Scientist: The target is a bacterial mRNA interferase: MNAMTIRRWSIYRANLDPVIGSEQGKSRPVLVISEDAINDLLNIVNVIPITTRKPGRRVFPNEVLIPANNFGLASESIILCHQIRTLDKQRLSSLYGAVTDSGKQVEVLDALCFQLGIDRA

The starting binder is this nanobody: QVQLVESGGGLVQAGGSLRLSCAASGSVSGMLYAGWYRQAPGKQREVVATSLDEDYIHYADSVKGRFTISRDNDKNTVDLQMNNLKPEDTADYYCRAWIKLPSGRSYFYWGQGTQVTVSS

In silico complex, binder last:
């Protein structure tokens, strides 16, 4: 069993299946968004699936655009904050990279607040 | 500083109409998801109408067909046209919107409310 240290803001390949209906499935990049203290404590992490953007695809307030060739992702991509998942660490495999830009990190947090209706007063 | 400012409330007789308006002031890059909520005395705040854009509009069952939400993205306003008003529509009405700031940050903001009283 690999003793993998999983860090917040890292992008890993993860197997999301099985799923039903409109749930984002398949093996794909996922963004780790859970706090590192909790990542170290538990066998689970919270992740956000990433999909390749098709031309003309709208990006909604619960989504974040990543330009091509950033953070280890070759294609222009969308972080689907409405598809947040809890995964066992065993579902995570290869590392793509990490969202190291603080501005982009804040965009993800804002999109999560939109999705969850969180007032930040 | 961004503020949401409601106007158009007041006293109206049953069967009448009012138009509420909400404007975002200050440094605003966009008003995205926006809506109206209400709270009657002794009750919890409830959704009245919300608009993500012109294609994604939701109304509470109690106001459907009588109230119409509309937006002007150039003016950063969201309005609520209230027709055929009933005494049960009496409440404080609040604007809520997802506001994008020039910094690139976005937040929900609440207005301070406007009172609507519908007399029988």
């Amino acid at each position: 069993m690999n003793a993998m240290t999983i860090r917040r803001w890292s992008i890993y390949r993860a197997n999301l299946d099985p799923v039903i209906g409109s749930e984002q499935g398949k093996s794909r990049p996922v963004l780790v968004i859970s706090e590192d203290a909790i990542n170290d404590l538990l066998n689970i992490v919270n992740v956000i699936p990433i999909t390749t953007r098709k031309p003309g695809r709208r990006v909604f307030p619960n989504e974040v655009l990543i330009p091509a060739n950033n953070f280890g992702l070759a294609s222009e991509s969308i972080i689907l904050c409405h598809q947040i998942r809890t995964l066992d660490k065993q579902r995570l495999s290869s590392l793509y990279g990490a969202v190291t830009d603080s501005g982009k990190q804040v965009e993800v947090l804002d999109a999560l607040c939109f999705q969850l209706g969180i007032d930040r007063a | 500083q961004v503020q949401l400012v409601e106007s158009g409330g007041g006293l109206v007789q049953a069967g009448g109409s009012l138009r509420l308006s909400c404007a975002a002031s200050g440094s605003v890059s966009g008003m995205l998801y926006a809506g109206w909520y209400r709270q009657a005395p002794g009750k919890q705040r409830e959704v009245v109408a919300t608009s993500l854009d012109e294609d994604y509009i939701h109304y509470a069952d109690s106001v459907k067909g009588r109230f119409t939400i509309s937006r002007d993205n150039d003016k950063n306003t969201v309005d609520l046209q209230m027709n055929n008003l009933k005494p049960e529509d009496t409440a404080d009405y609040y604007c809520r919107a997802w506001i994008k700031l020039p910094s690139g940050r976005s937040y929900f903001y609440w207005g301070q409310g406007t009172q609507v009283t519908v007399s029988s």

Colleague: The structures and outcomes here are all computed predictions, and none has been tested experimentally.

Scientist: I'm deciding whether to order the binder variant G104V, numbered sequentially along the chain. Does it bind better or worse than the starting design?

Colleague: Worse; predicted binding drops. G104 in CDR3 only grazes the target's D110, and with valine there is no reliable model of the complex. The loop may need glycine's flexibility or a small side chain.

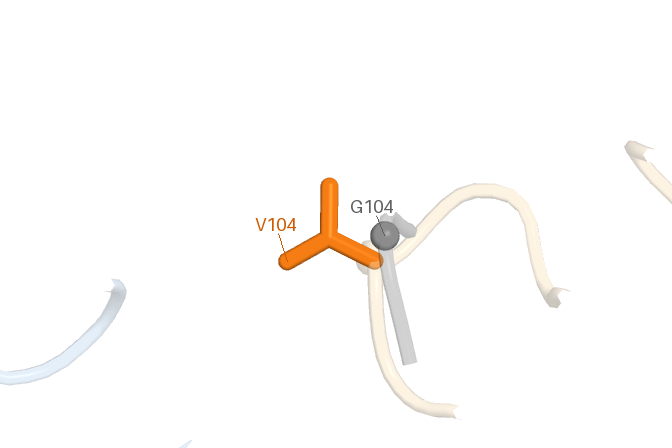
G104V, with no target residue near enough to draw; close-ups show old side chains in gray, new ones in orange and target residues in blue. In every panel, a dashed line is a polar contact in that particular model; the text goes by what most predictions agree on, which may be fewer bonds.

Scientist: Does R96Q retain less affinity than the starting design?

Colleague: Yes, it is predicted to retain less. R96 in CDR3 forms a salt bridge with target D119 and hydrogen-bonds to the backbone of target G117. Glutamine is shorter and uncharged, which probably explains why the variant finds no convincing placement.

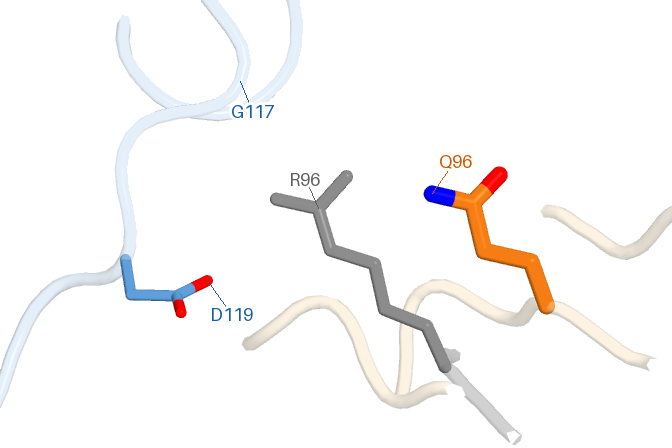
R96Q beside target G117 and D119.

Scientist: What's the verdict on W98F with F108Y?

Colleague: Favourable: modelled binding improves, making this the current lead. Both mutations are in CDR3. F98 keeps tryptophan's packing against target P61 and F114 but gives up D110 and C113. Y108 still rests against target F114 and G117, and gains a hydrogen bond to the F114 backbone, as its hydroxyl allows. Either mutation could account for the gain.

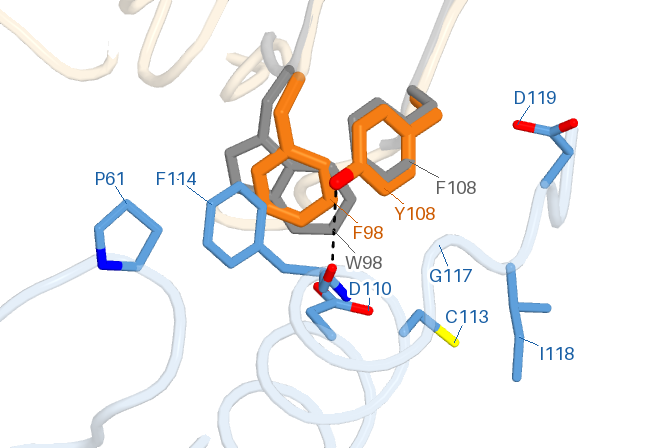
W98F and F108Y with target P61, D110, C113, F114 and G117.

Scientist: Does S106R bind better or worse than the current lead?

Colleague: Better; predicted binding improves, and R106 is carried forward. This CDR3 residue keeps its backbone hydrogen bond to target D110, while arginine also lies against D110 and hydrogen-bonds to the backbone of target E107. Its length and positive charge seem to suit this acidic helix.

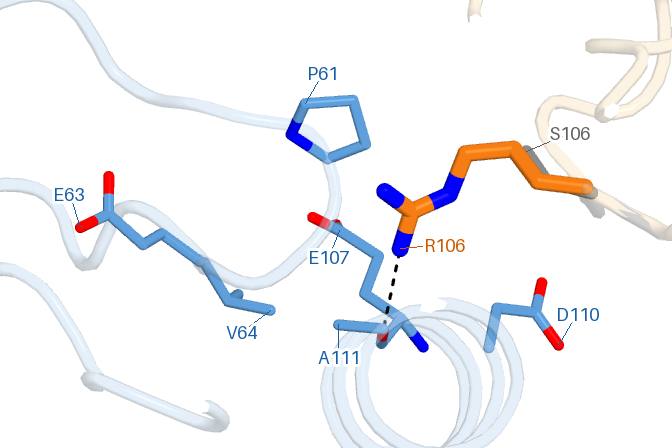
S106R with target E63, E107, D110 and A111.

Scientist: Does F98Y retain less affinity than the current lead?

Colleague: Yes, far less in the prediction. F98 sits against target P61 and F114, whereas tyrosine leaves the binding mode uncertain. This nonpolar patch may offer a hydroxyl neither room nor a partner.

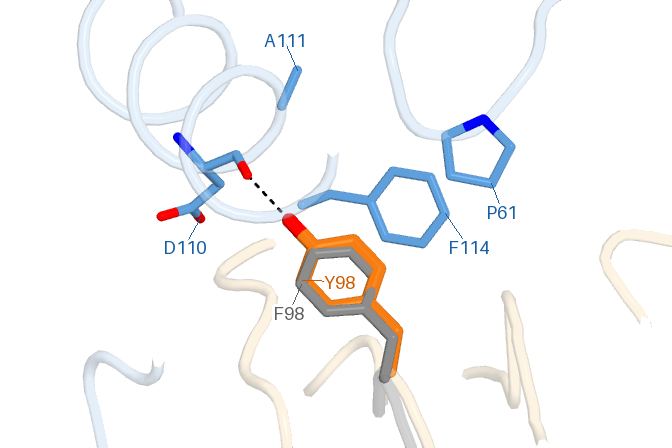
F98Y with target P61, D110, A111 and F114.

Scientist: What's the verdict on F98V with R106V?

Colleague: Unfavourable, with much weaker predicted binding. No dependable complex emerges. Valine is probably too short to replace either the ring against target P61 and F114 or the arginine reaching target E107 and D110, though the two effects can't be separated.

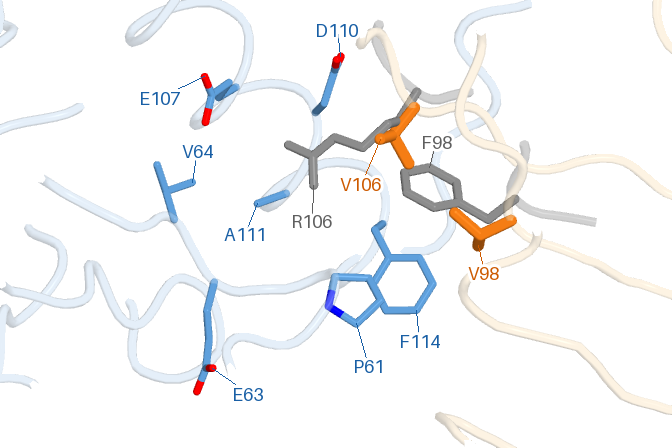
F98V and R106V with target P61, E107, D110 and F114.

Scientist: If I order Y107L, should I expect better or worse binding?

Colleague: Neither; predicted binding is about the same, so the lead stands. Y107 in CDR3 lies against target R120 and A121, and leucine keeps only the R120 contact. The ring appears dispensable.

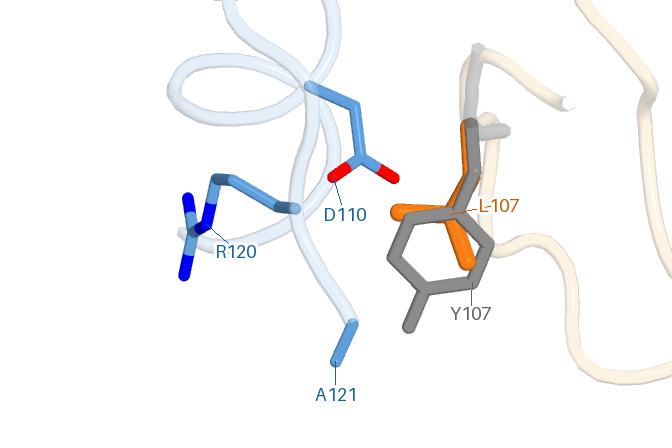
Y107L near target D110, R120 and A121.

Scientist: Does R105N with Y107Q retain less affinity?

Colleague: No, computed affinity is similar, and neither is adopted. R105 in CDR3 contacts target V106 and forms a salt bridge with D110, but sits near the target's positive R120. N105 only brushes V106 and D110, and Q107 hardly reaches R120 and A121. Binder R106 picks up a salt bridge with D110, which, along with less repulsion, may offset the losses.

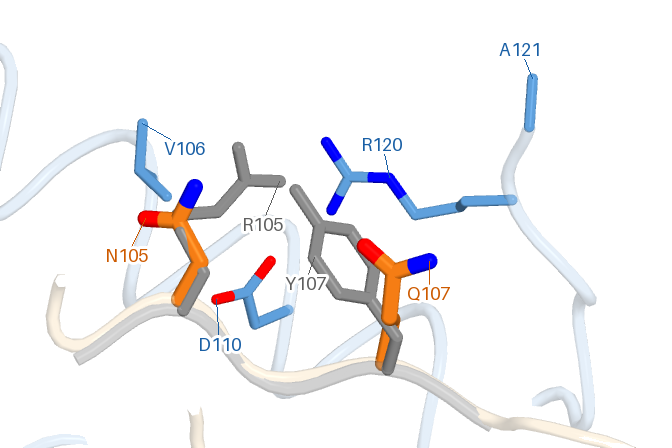
R105N and Y107Q with target V106, D110, R120 and A121.

Scientist: What's the verdict on Y33H with R105K?

Colleague: Unfavourable: modelled binding is far weaker. The variant can't be placed with confidence. Y33 in CDR1 leans on target F114, and the smaller, more polar histidine may cover it poorly. Lysine keeps the charge that R105 offers target D110, so I suspect histidine more, but neither mutation is isolated.

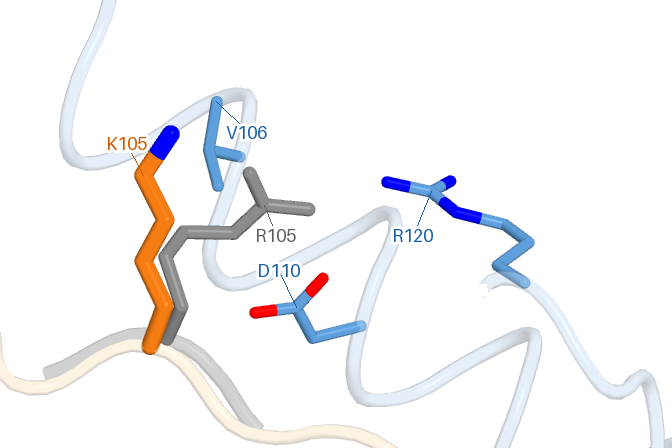
R105K, with the variant laid onto the earlier design's pose, near target V106, D110 and R120.

Scientist: Does Y33W with Y107L bind better or worse than the current lead?

Colleague: Better; predicted binding improves, and both mutations join the lead. W33 contacts target F114 as tyrosine does, while L107 loses target A121 and only skims R120. Since Y107L alone is neutral, tryptophan probably supplies the gain, perhaps by offering F114 a broader aromatic face.

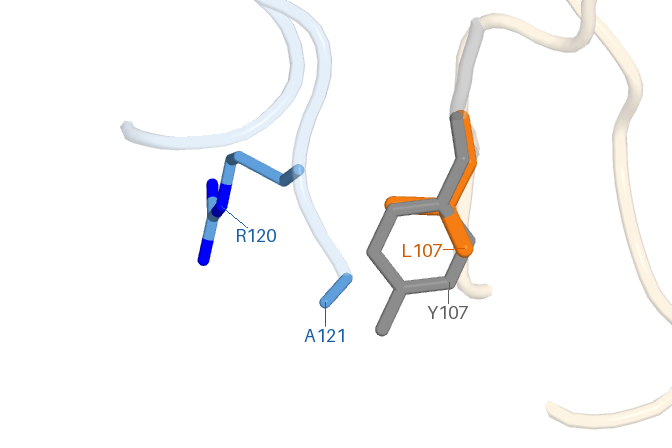
Y107L beside target R120 and A121.

Scientist: Does S29R with A34G retain less affinity?

Colleague: No, it is expected to retain about the same, and the lead is unchanged. Neither CDR1 position makes a lasting target contact before or after, which fits that result.

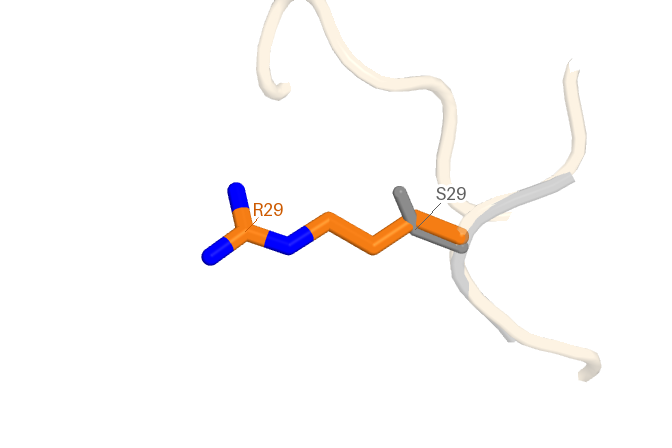
S29R, with no target residue close enough to show.

Scientist: What's the verdict on A34G with Y56I?

Colleague: Neutral. Predicted binding is essentially unchanged, so neither is kept. Position 34 still has no stable contact, and in CDR2 isoleucine meets target F60 as tyrosine does. A nonpolar surface may be enough there.

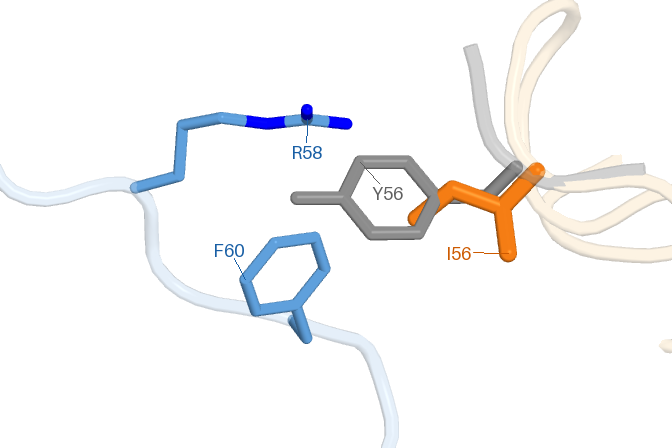
Y56I beside target R58 and F60.

Scientist: I'm considering L107N with Y108H. Is it better or worse than the current lead?

Colleague: Worse; computed binding drops. N107 turns a glancing contact with target R120 into a hydrogen bond to its backbone, and binder R106 gains a backbone hydrogen bond to R120. H108 stays against target F114 and G117, but its hydrogen bond moves from the backbone of F114 to that of I118. The contacts don't readily explain the drop, though the new bonds may not repay the loss of tyrosine's fit.

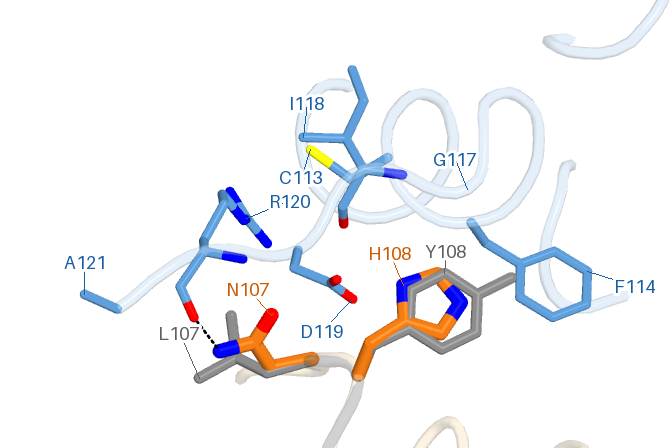
L107N and Y108H with target F114, G117, I118 and R120.

Scientist: Does Y56R with R105T retain less affinity?

Colleague: Yes, less is predicted. R56 still contacts target F60 but brings a positive charge near target R58. T105 loses the salt bridge and only grazes target V106, D110 and R120, while binder R106 again takes up a bridge to D110. A similar exchange is tolerated in the R105N variant, so repulsion at 56 is the likelier cause, though unproven.

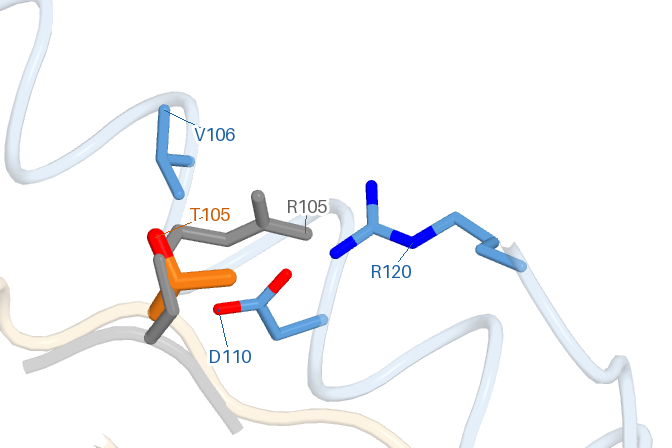
R105T near target V106, D110 and R120.

Scientist: What's the verdict on D53L with G104A?

Colleague: Neutral. Modelled binding is about the same, and the lead stays. In CDR2, L53 trades aspartate's salt bridge with target R58 for packing against F60, possibly an even exchange. A104, like glycine, scarcely touches target D110, so alanine may fit where the bulkier valine doesn't.

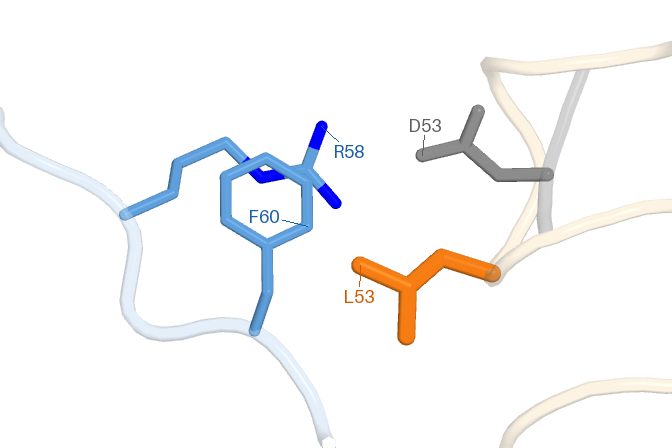
D53L beside target R58 and F60.

Scientist: Would F98I bind better or worse than the current lead?

Colleague: Much worse; predicted binding falls sharply. Without the ring against target P61 and F114, no credible bound arrangement appears. Isoleucine is nonpolar too, so the flat shape probably matters.

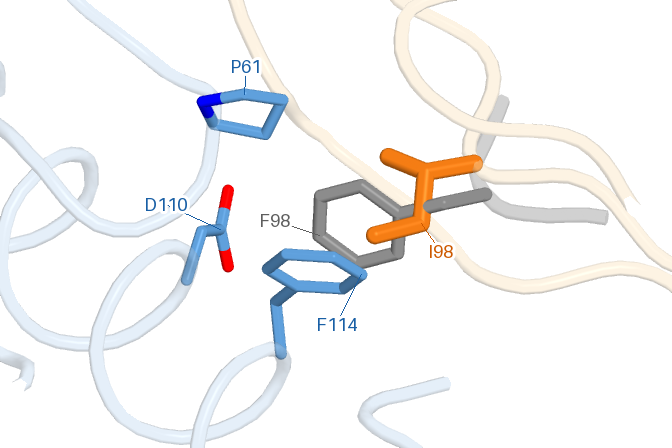
F98I with target P61, D110 and F114.

Scientist: Does F98W retain less affinity than the current lead?

Colleague: Yes, far less by prediction. Although it restores the starting residue, F98's packing against target P61 and F114 gives way to an uncertain complex. Tryptophan fits in the starting design, so it may be too bulky only alongside later mutations such as Y33W and F108Y.

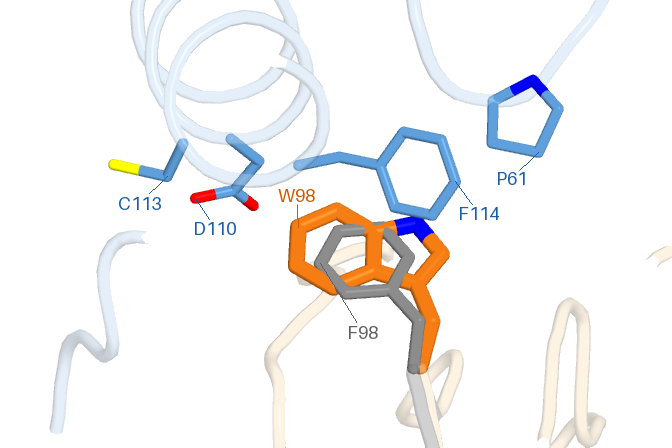
F98W with target P61, D110, C113 and F114.

Scientist: Which design is best overall?

Colleague: The one carrying Y33W, W98F, S106R, Y107L and F108Y. It is predicted to bind far better than the starting design, with moderate confidence in its interface. Its sequence is: QVQLVESGGGLVQAGGSLRLSCAASGSVSGMLWAGWYRQAPGKQREVVATSLDEDYIHYADSVKGRFTISRDNDKNTVDLQMNNLKPEDTADYYCRAFIKLPSGRRLYYWGQGTQVTVSS

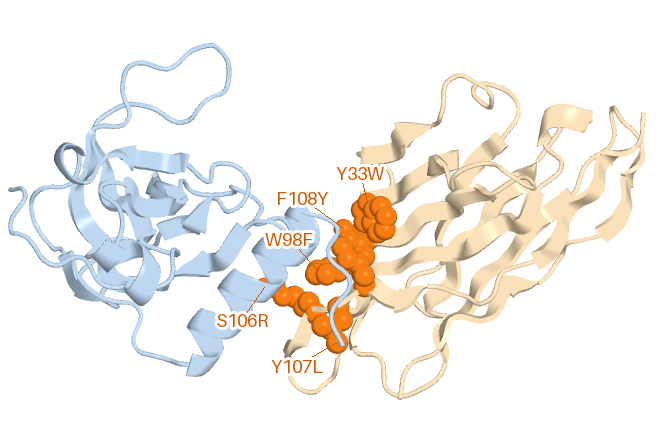
The final complex, with the target pale blue, the binder pale orange and side chains that differ from the start as orange spheres.

Scientist: So what does this target want from a binder?

Colleague: The predictions favour aromatic side chains around the target's F114: tryptophan at binder position 33, phenylalanine at 98, which also covers target P61, and tyrosine at 108, which bonds to the F114 backbone. They also favour arginines facing the target's acidic residues, with R96 at D119 and R106 along E107 and D110. Binder W110, in the framework, hydrogen-bonds to D119, and binder L52 covers target F60 and P61, but neither is varied.

Binder positions 53, 105 and 107 appear more forgiving, and 56 accepts tyrosine or isoleucine. The predictions argue most strongly against replacing F98, whether with a larger ring, a hydroxylated one or a branched side chain, and also against glutamine at 96 and valine at 104. Paired mutations suggest, less firmly, avoiding histidine at 33 or 108 and a positive charge beside the target's R58.